Client: A threonine on a helix sits at the heart of this site. The target is a DUF86 domain-containing protein from Blastochloris sulfoviridis: MSSSCRSTSPGWHASSNGTPSMPTDRPAVRFQDIIEAIDSIRAYVGDMEPADLVEHTLVLDGVAYCLLRISEAAMKLGPAADTLAPGQPWPQIRTVGNWLRHRYDGVDIEIVRRIVWHDLDGLRAACARALETLGEQG

The starting nanobody is: QVQLQESGGGLVQPGGSLRLSCAASGSTIKNDVVGWYRQPPGKQREWVATISKKGGTSYADSVKGRFAISRDNAKNTVYLQMNDLKPEDTAVYYCNAISLDSESWGQGTQVTVSS

A model of the two together, with the target as the first chain:
Amino acid sequence: MSSSCRSTSPGWHASSNGTPSMPTDRPAVRFQDIIEAIDSIRAYVGDMEPADLVEHTLVLDGVAYCLLRISEAAMKLGPAADTLAPGQPWPQIRTVGNWLRHRYDGVDIEIVRRIVWHDLDGLRAACARALETLGEQG
Amino acid sequence: QVQLQESGGGLVQPGGSLRLSCAASGSTIKNDVVGWYRQPPGKQREWVATISKKGGTSYADSVKGRFAISRDNAKNTVYLQMNDLKPEDTAVYYCNAISLDSESWGQGTQVTVSS
Repeated sequence: MSSSCRSTSPGWHASSNGTPSMPTDRPAVRFQDIIEAIDSIRAYVGDMEPADLVEHTLVLDGVAYCLLRISEAAMKLGPAADTLAPGQPWPQIRTVGNWLRHRYDGVDIEIVRRIVWHDLDGLRAACARALETLGEQG
Repeated sequence: QVQLQESGGGLVQPGGSLRLSCAASGSTIKNDVVGWYRQPPGKQREWVATISKKGGTSYADSVKGRFAISRDNAKNTVYLQMNDLKPEDTAVYYCNAISLDSESWGQGTQVTVSS
């Protein structure tokens, strides 16, 4: 169940005042941005074991930038992500940057490992299917 | 750019039915994926259903088996048939239309389920 804007709070009312918040410009580009960022992460980690990630600061930094790119594209997609890829945890994807502030802590590194080795394939597939759906002829 | 207007909302008793319409103008809707959302009182907008350009459908768990989304491209309109309505279905219902290049939203239609 997607989160609801509770009673048009003052900071949120302009985007949820009976109209959608920030319509997505170029939805297909946003999904492609996510796919490209995932492919970069895959290239950066290569065949590295998950346990070794903490020892490779340059790879970690590259992964962090790509996760921020994914987060930003998800934010720009807004509700369109749920319309086109309903099964991905879009609220969590949008906030992934909060975890990256502590990427050198053991707790935060475990979150990054889970995303990289367990979550990206599903996300990439969902985005690819969304692009196929947008490209269908009706 | 397509412009959308929802209609068909109103007051209905629990167990009743309504059919919402999402009428498009300005361009054809046949090239868009269309979704329905709802915003219950005091809550955030939540996804309800999607119909693809080829007519494939998907639904939120809370409405499966009770709601049916359909499209009629000749009338440039998408419908949401809502059956077995419950008080928790009370909300403003919005449609959106998504293409490769853009997204459009309607202004919403109120559905109230109460005895």

How do they meet?

Consultant: That threonine, target Thr83, hydrogen-bonds with binder Tyr37 and Thr50. Numbering runs sequentially along each chain, not by an antibody scheme. All structures and outcomes here are computed predictions, plausible but unconfirmed by measurement.

Client: What does Val33→Ile/Glu103→Asp do to the binder?

Consultant: The modelled interface deteriorates. Val33 in CDR1 rests against target Leu84 and Thr133, while Glu103 in CDR3 hydrogen-bonds to target Thr24. The variant has no reliable placement, so crowding by isoleucine and aspartate's shorter reach are only possibilities.

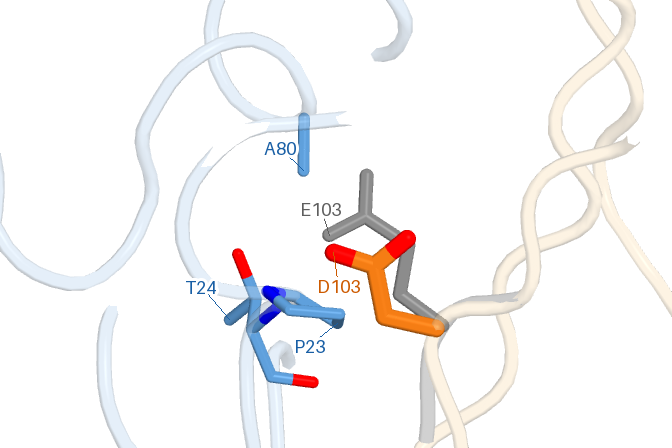
Glu103→Asp is overlaid on the baseline pose near target Pro23, Thr24 and Ala80, with the old side chain gray, the new orange and the target blue. Each close-up shows one of several predicted models, with close polar atoms joined by dashes; the text goes by what most predictions agree on, which may be fewer bonds.

Client: And Lys53→His/Ser99→Asn?

Consultant: It is predicted to bind more weakly. Lys53 in CDR2 hydrogen-bonds to the backbone of target Leu134 and Glu136, while Ser99 in CDR3 only grazes the target. Histidine may lack lysine's reach, though the new contacts are uncertain.

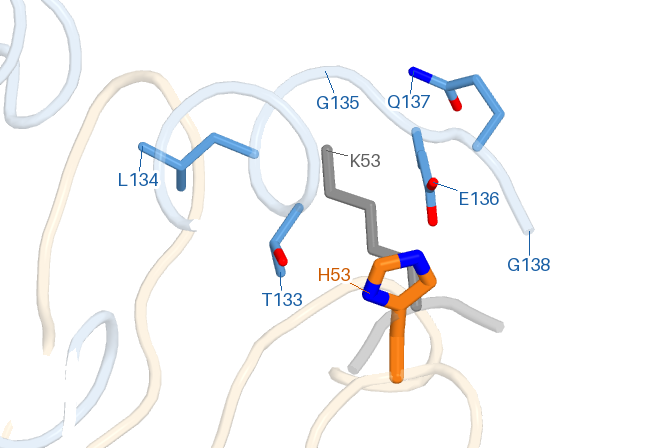
Lys53→His is shown beside target Leu134 and Glu136.

Client: What about Thr50→Leu/Asp101→Glu?

Consultant: That comes out behind in the prediction, without a dependable pose. Leucine lacks the hydroxyl with which Thr50 in CDR2 can bond to the backbone of target Thr83. Asp101 in CDR3 bonds to target Arg26 backbone to backbone, which glutamate could in principle preserve.

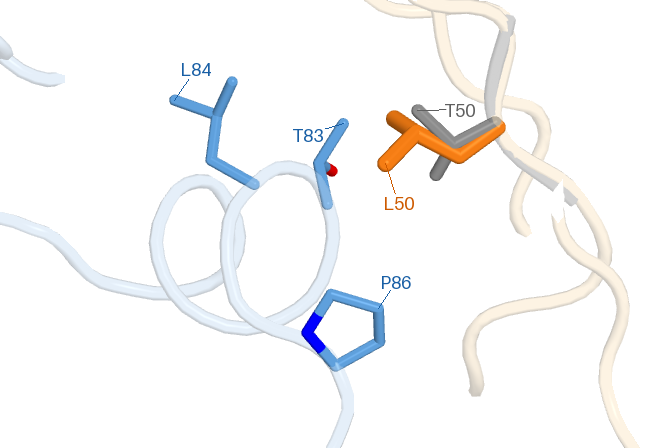
Thr50→Leu is overlaid on the baseline pose near target Thr83, Leu84 and Pro86.

Client: How does Val33→Glu/Thr50→Asn fare?

Consultant: The pair is expected to hurt. Its geometry is unresolved, but glutamate would bring charge to valine's nonpolar contact with target Leu84, and asparagine may miss threonine's bond to target Thr83.

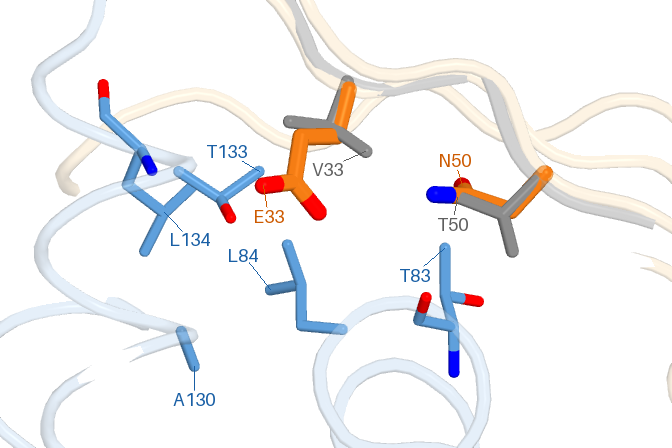
Val33→Glu/Thr50→Asn is overlaid on the baseline pose near target Thr83, Leu84 and Thr133.

Client: And Ser52→Tyr/Ser99→Thr?

Consultant: Weaker binding is predicted. Ser52 in CDR2 skims target Thr133 and Glu136, and binder Ser99 skims target Pro27 and Leu134. Larger side chains may not fit, but no trustworthy pose shows this.

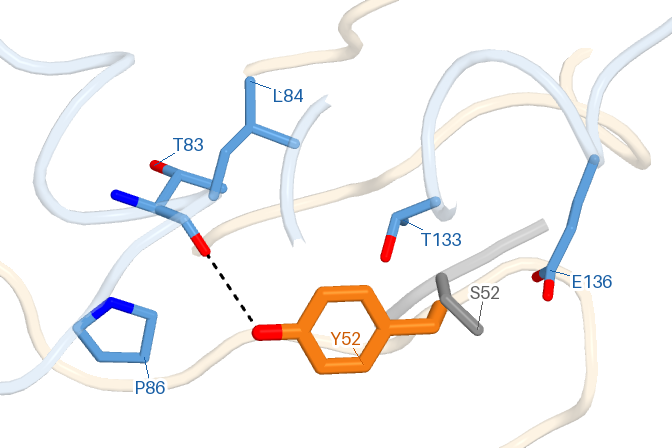
Ser52→Tyr is shown with target Thr133 and Glu136.

Client: What happens with Lys54→Tyr/Leu100→Tyr?

Consultant: The modelled interface deteriorates. Lys54 in CDR2 lies against target Glu136, and Leu100 in CDR3 against target Ala28 and Leu134. Losing a positive charge near glutamate or adding ring bulk could be responsible, though neither tyrosine can be placed reliably.

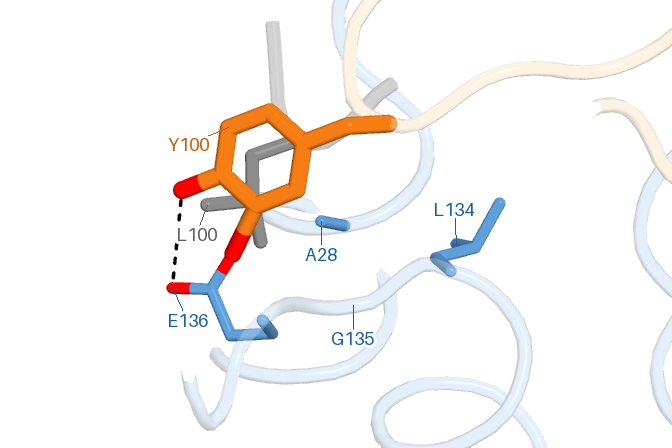
Leu100→Tyr is shown near target Ala28 and Leu134.

Client: And Ser102→Arg/Glu103→Asp, both in CDR3?

Consultant: This variant falls behind in the prediction, with its docking unsettled. Ser102 only brushes target Thr24, Arg26 and Pro27, and arginine there might repel that target arginine. Aspartate again shortens the side chain reaching target Thr24.

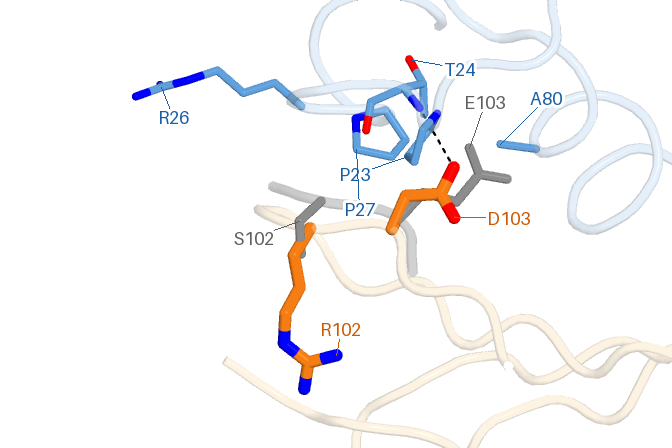
Ser102→Arg/Glu103→Asp is shown with target Thr24, Arg26 and Pro27.

Client: What of Thr50→His/Ser102→Val?

Consultant: It is predicted to bind more weakly. No clear pose emerges, but histidine may disturb threonine's fit against target Thr83, or branched valine may constrain CDR3.

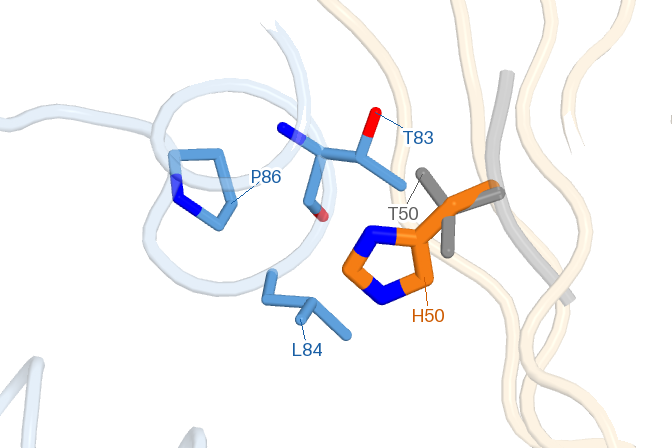
Thr50→His is shown beside target Thr83, Leu84 and Pro86.

Client: And Gly35→Asn/Ile98→Arg?

Consultant: These are expected to hurt, so the start remains the baseline. Gly35 in CDR1 hardly meets target Thr83, while Ile98 in CDR3 nestles among target Pro27, Ala80, Thr83 and Leu84. That largely nonpolar patch may reject charge or added bulk, although the new arrangement is unknown.

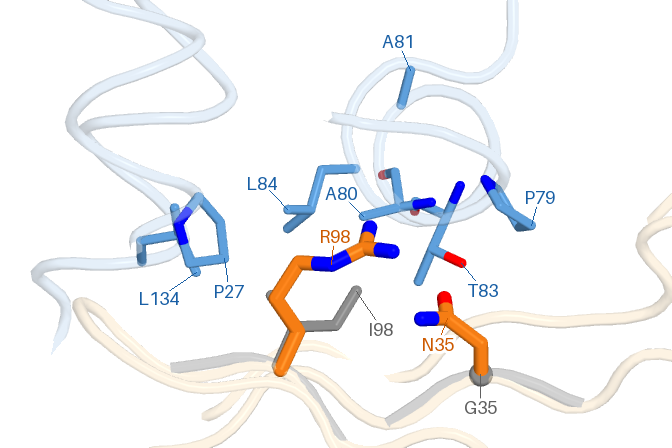
Gly35→Asn/Ile98→Arg is overlaid on the baseline pose near target Pro27, Ala80, Thr83 and Leu84.

Client: How about Ser102→Gly/Glu103→Gly?

Consultant: The modelled interface improves, and this becomes the baseline. Gly103 trades glutamate's contacts with target Thr24 for a hydrogen bond between their backbones, while Gly102 stays peripheral. Binder Asn96 gains packing against target Pro79, though binder Leu100 and Asp101 lose their backbone bonds to target Ala28 and Arg26. Glycine's flexibility may let CDR3 settle differently, but neither replacement is isolated.

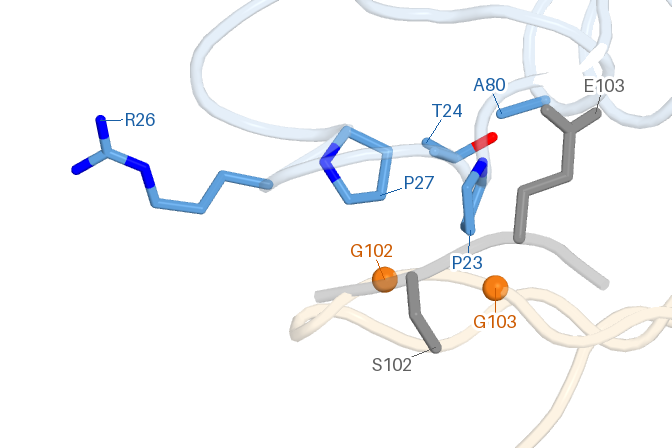
Ser102→Gly/Glu103→Gly is shown with target Thr24, Arg26 and Pro27.

Client: From there, what does Lys53→Arg/Leu100→Tyr do?

Consultant: It is predicted to bind far more weakly. Both original residues contact target Leu134, and the variant has no credible placement. Arginine keeps the charge but may not reproduce lysine's bonds to the target backbone, and tyrosine may again be too bulky.

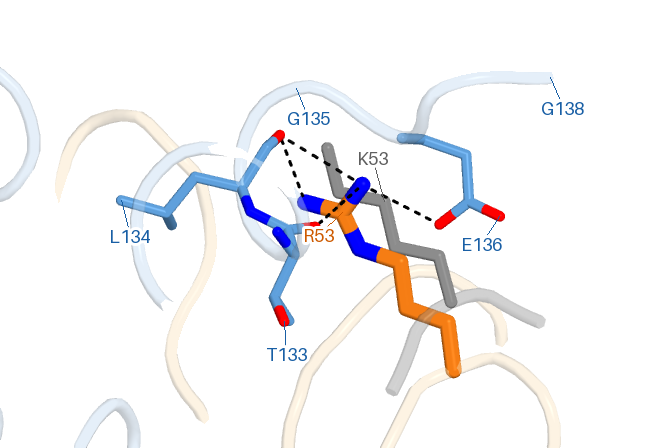
Lys53→Arg is shown beside target Leu134 and Glu136.

Client: And Asn96→Tyr/Asp101→Glu?

Consultant: That comes out far ahead in the prediction, and both replacements join the baseline. In CDR3, Tyr96 gives up asparagine's hydrogen bond to target Thr83 but covers target Ala80 as well as Pro79. Glu101 merely grazes target Thr24, where aspartate grazed target Arg26 and Pro27, and binder Ile98 loses its packing with target Thr83. Aromatic rings sit well against proline, which may explain the gain, although glutamate could contribute.

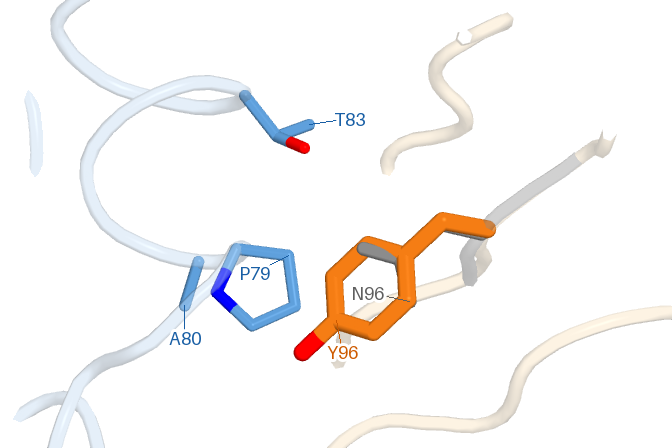
Asn96→Tyr is shown with target Pro79, Ala80 and Thr83.

Client: What about Tyr96→Ile/Leu100→Asp?

Consultant: The prediction is about level, so the baseline stays. Ile96 keeps target Pro79 but not Ala80, Asp100 loses leucine's packing against target Leu134, and binder Ile98 loses target Leu84. Meanwhile, binder Gln44 meets target Gly18, and binder Ser52 and Lys54 gain hydrogen bonds to target Glu136. These gains may offset the losses.

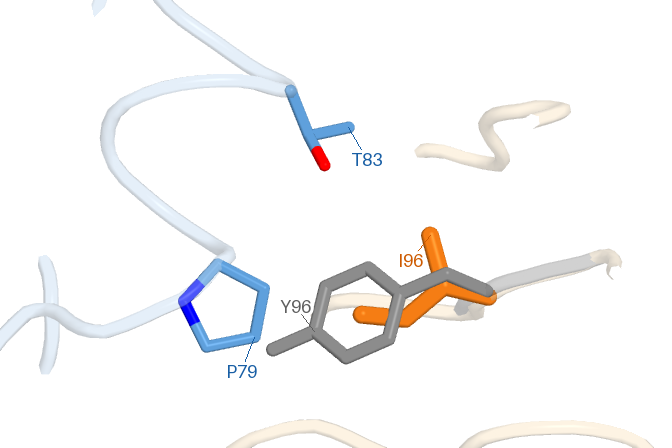
Tyr96→Ile is shown near target Pro79 and Thr83, with the old binder overlaid on the new pose.

Client: And Asp32→Tyr/Ile98→Gln?

Consultant: It is predicted to bind more tightly and becomes the baseline. Gln98 keeps packing against target Pro27 and Ala80, loses Leu84 and adds a hydrogen bond to the backbone of target Thr24. A neutral amide seems to suit this meeting of nonpolar surface and exposed backbone. Binder Ser52 and the backbones of Lys53 and Lys54 also gain bonds to target Glu136. Position 32 in CDR1 makes no lasting contact before or after, so contacts cannot explain any share it has.

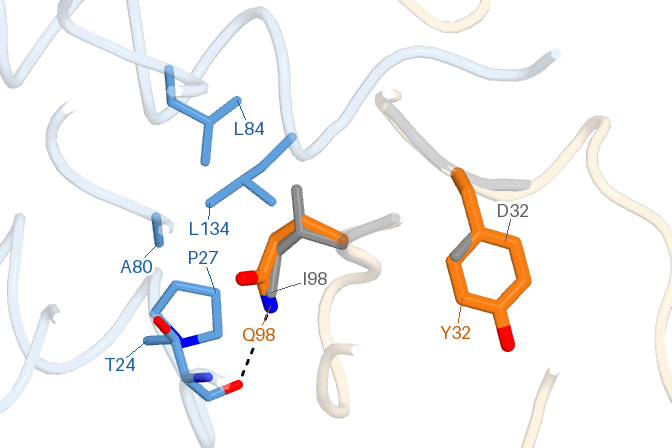
Asp32→Tyr/Ile98→Gln is shown with target Thr24, Pro27 and Ala80, with the old binder overlaid on the new pose.

Client: How does Val33→Arg/Ser99→His fare?

Consultant: The modelled interface deteriorates sharply, leaving no convincing pose. Long, charged arginine probably fits poorly where valine meets target Leu84 and Thr133, and histidine may crowd target Pro27 and Leu134.

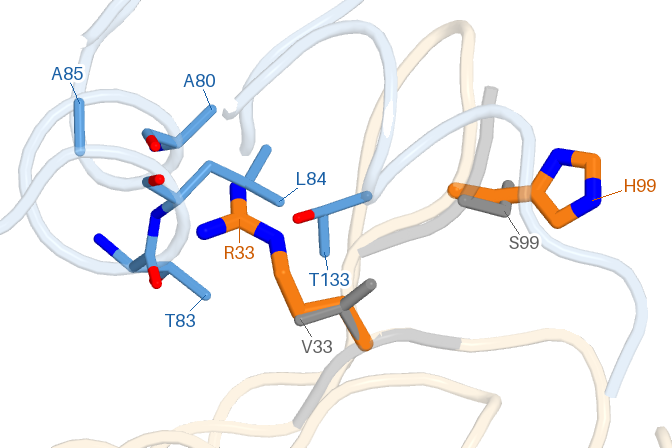
Val33→Arg/Ser99→His is overlaid on the baseline pose near target Leu84 and Thr133.

Client: And Lys30→Arg/Tyr96→Gly?

Consultant: That is expected to hurt greatly. Position 30 in CDR1 just brushes target Gly138 either way. In this baseline, Tyr96 lies against target Pro23 and Pro79 and hydrogen-bonds to the backbone of target Thr24, whereas glycine makes no stable contact. The backbone bonds from binder Gly103 to target Thr24 and from binder Lys53 to target Glu136 also vanish. Losing the ring is the likelier cause.

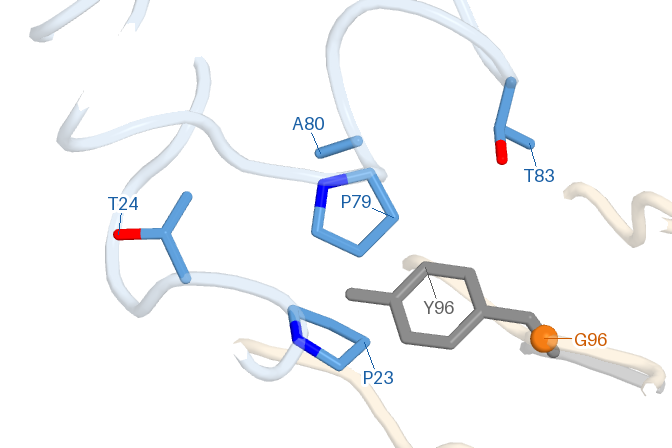
Tyr96→Gly is shown with target Pro23, Thr24 and Pro79.

Client: Which design is best overall?

Consultant: The one carrying Asp32→Tyr/Asn96→Tyr/Ile98→Gln/Asp101→Glu/Ser102→Gly/Glu103→Gly comes out far ahead of the start in the prediction, with a confidently modelled interface. Its sequence is: QVQLQESGGGLVQPGGSLRLSCAASGSTIKNYVVGWYRQPPGKQREWVATISKKGGTSYADSVKGRFAISRDNAKNTVYLQMNDLKPEDTAVYYCYAQSLEGGSWGQGTQVTVSS

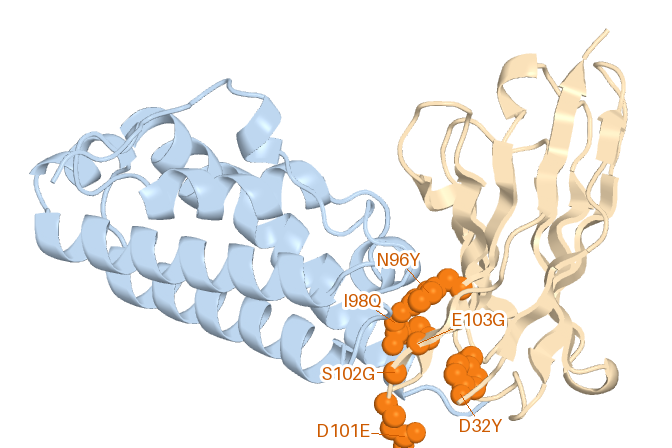
The whole final complex shows the target in pale blue and the binder in pale orange, with side chains that differ from the start as orange spheres.

Client: So what does this target want from a binder?

Consultant: The predictions favor aromatic framework residues, Tyr37, Trp47 and Trp105, along target Pro79 to Pro86, with the hydroxyls of binder Tyr37 and Thr50 at target Thr83. They favor compact, nonpolar Val33 against target Leu84 and Thr133, and binder Ser52, Lys53 and Lys54 hydrogen-bonding around target Glu136.

In CDR3, they favor a substantial packing side chain at 96 against target Pro79, such as tyrosine or perhaps isoleucine. Glutamine at 98 and glycines at 102 and 103 appear to suit the loop's approach to the backbone of target Thr24. Binder Leu100 covers target Leu134 but may be replaceable.

They disfavor variants with charge or extra bulk at binder position 33, replacements of Thr50 or Lys53, larger residues at 99, arginine at 98, tyrosine at 100 or glycine at 96. Because every replacement comes paired with another, each of these preferences remains an inference.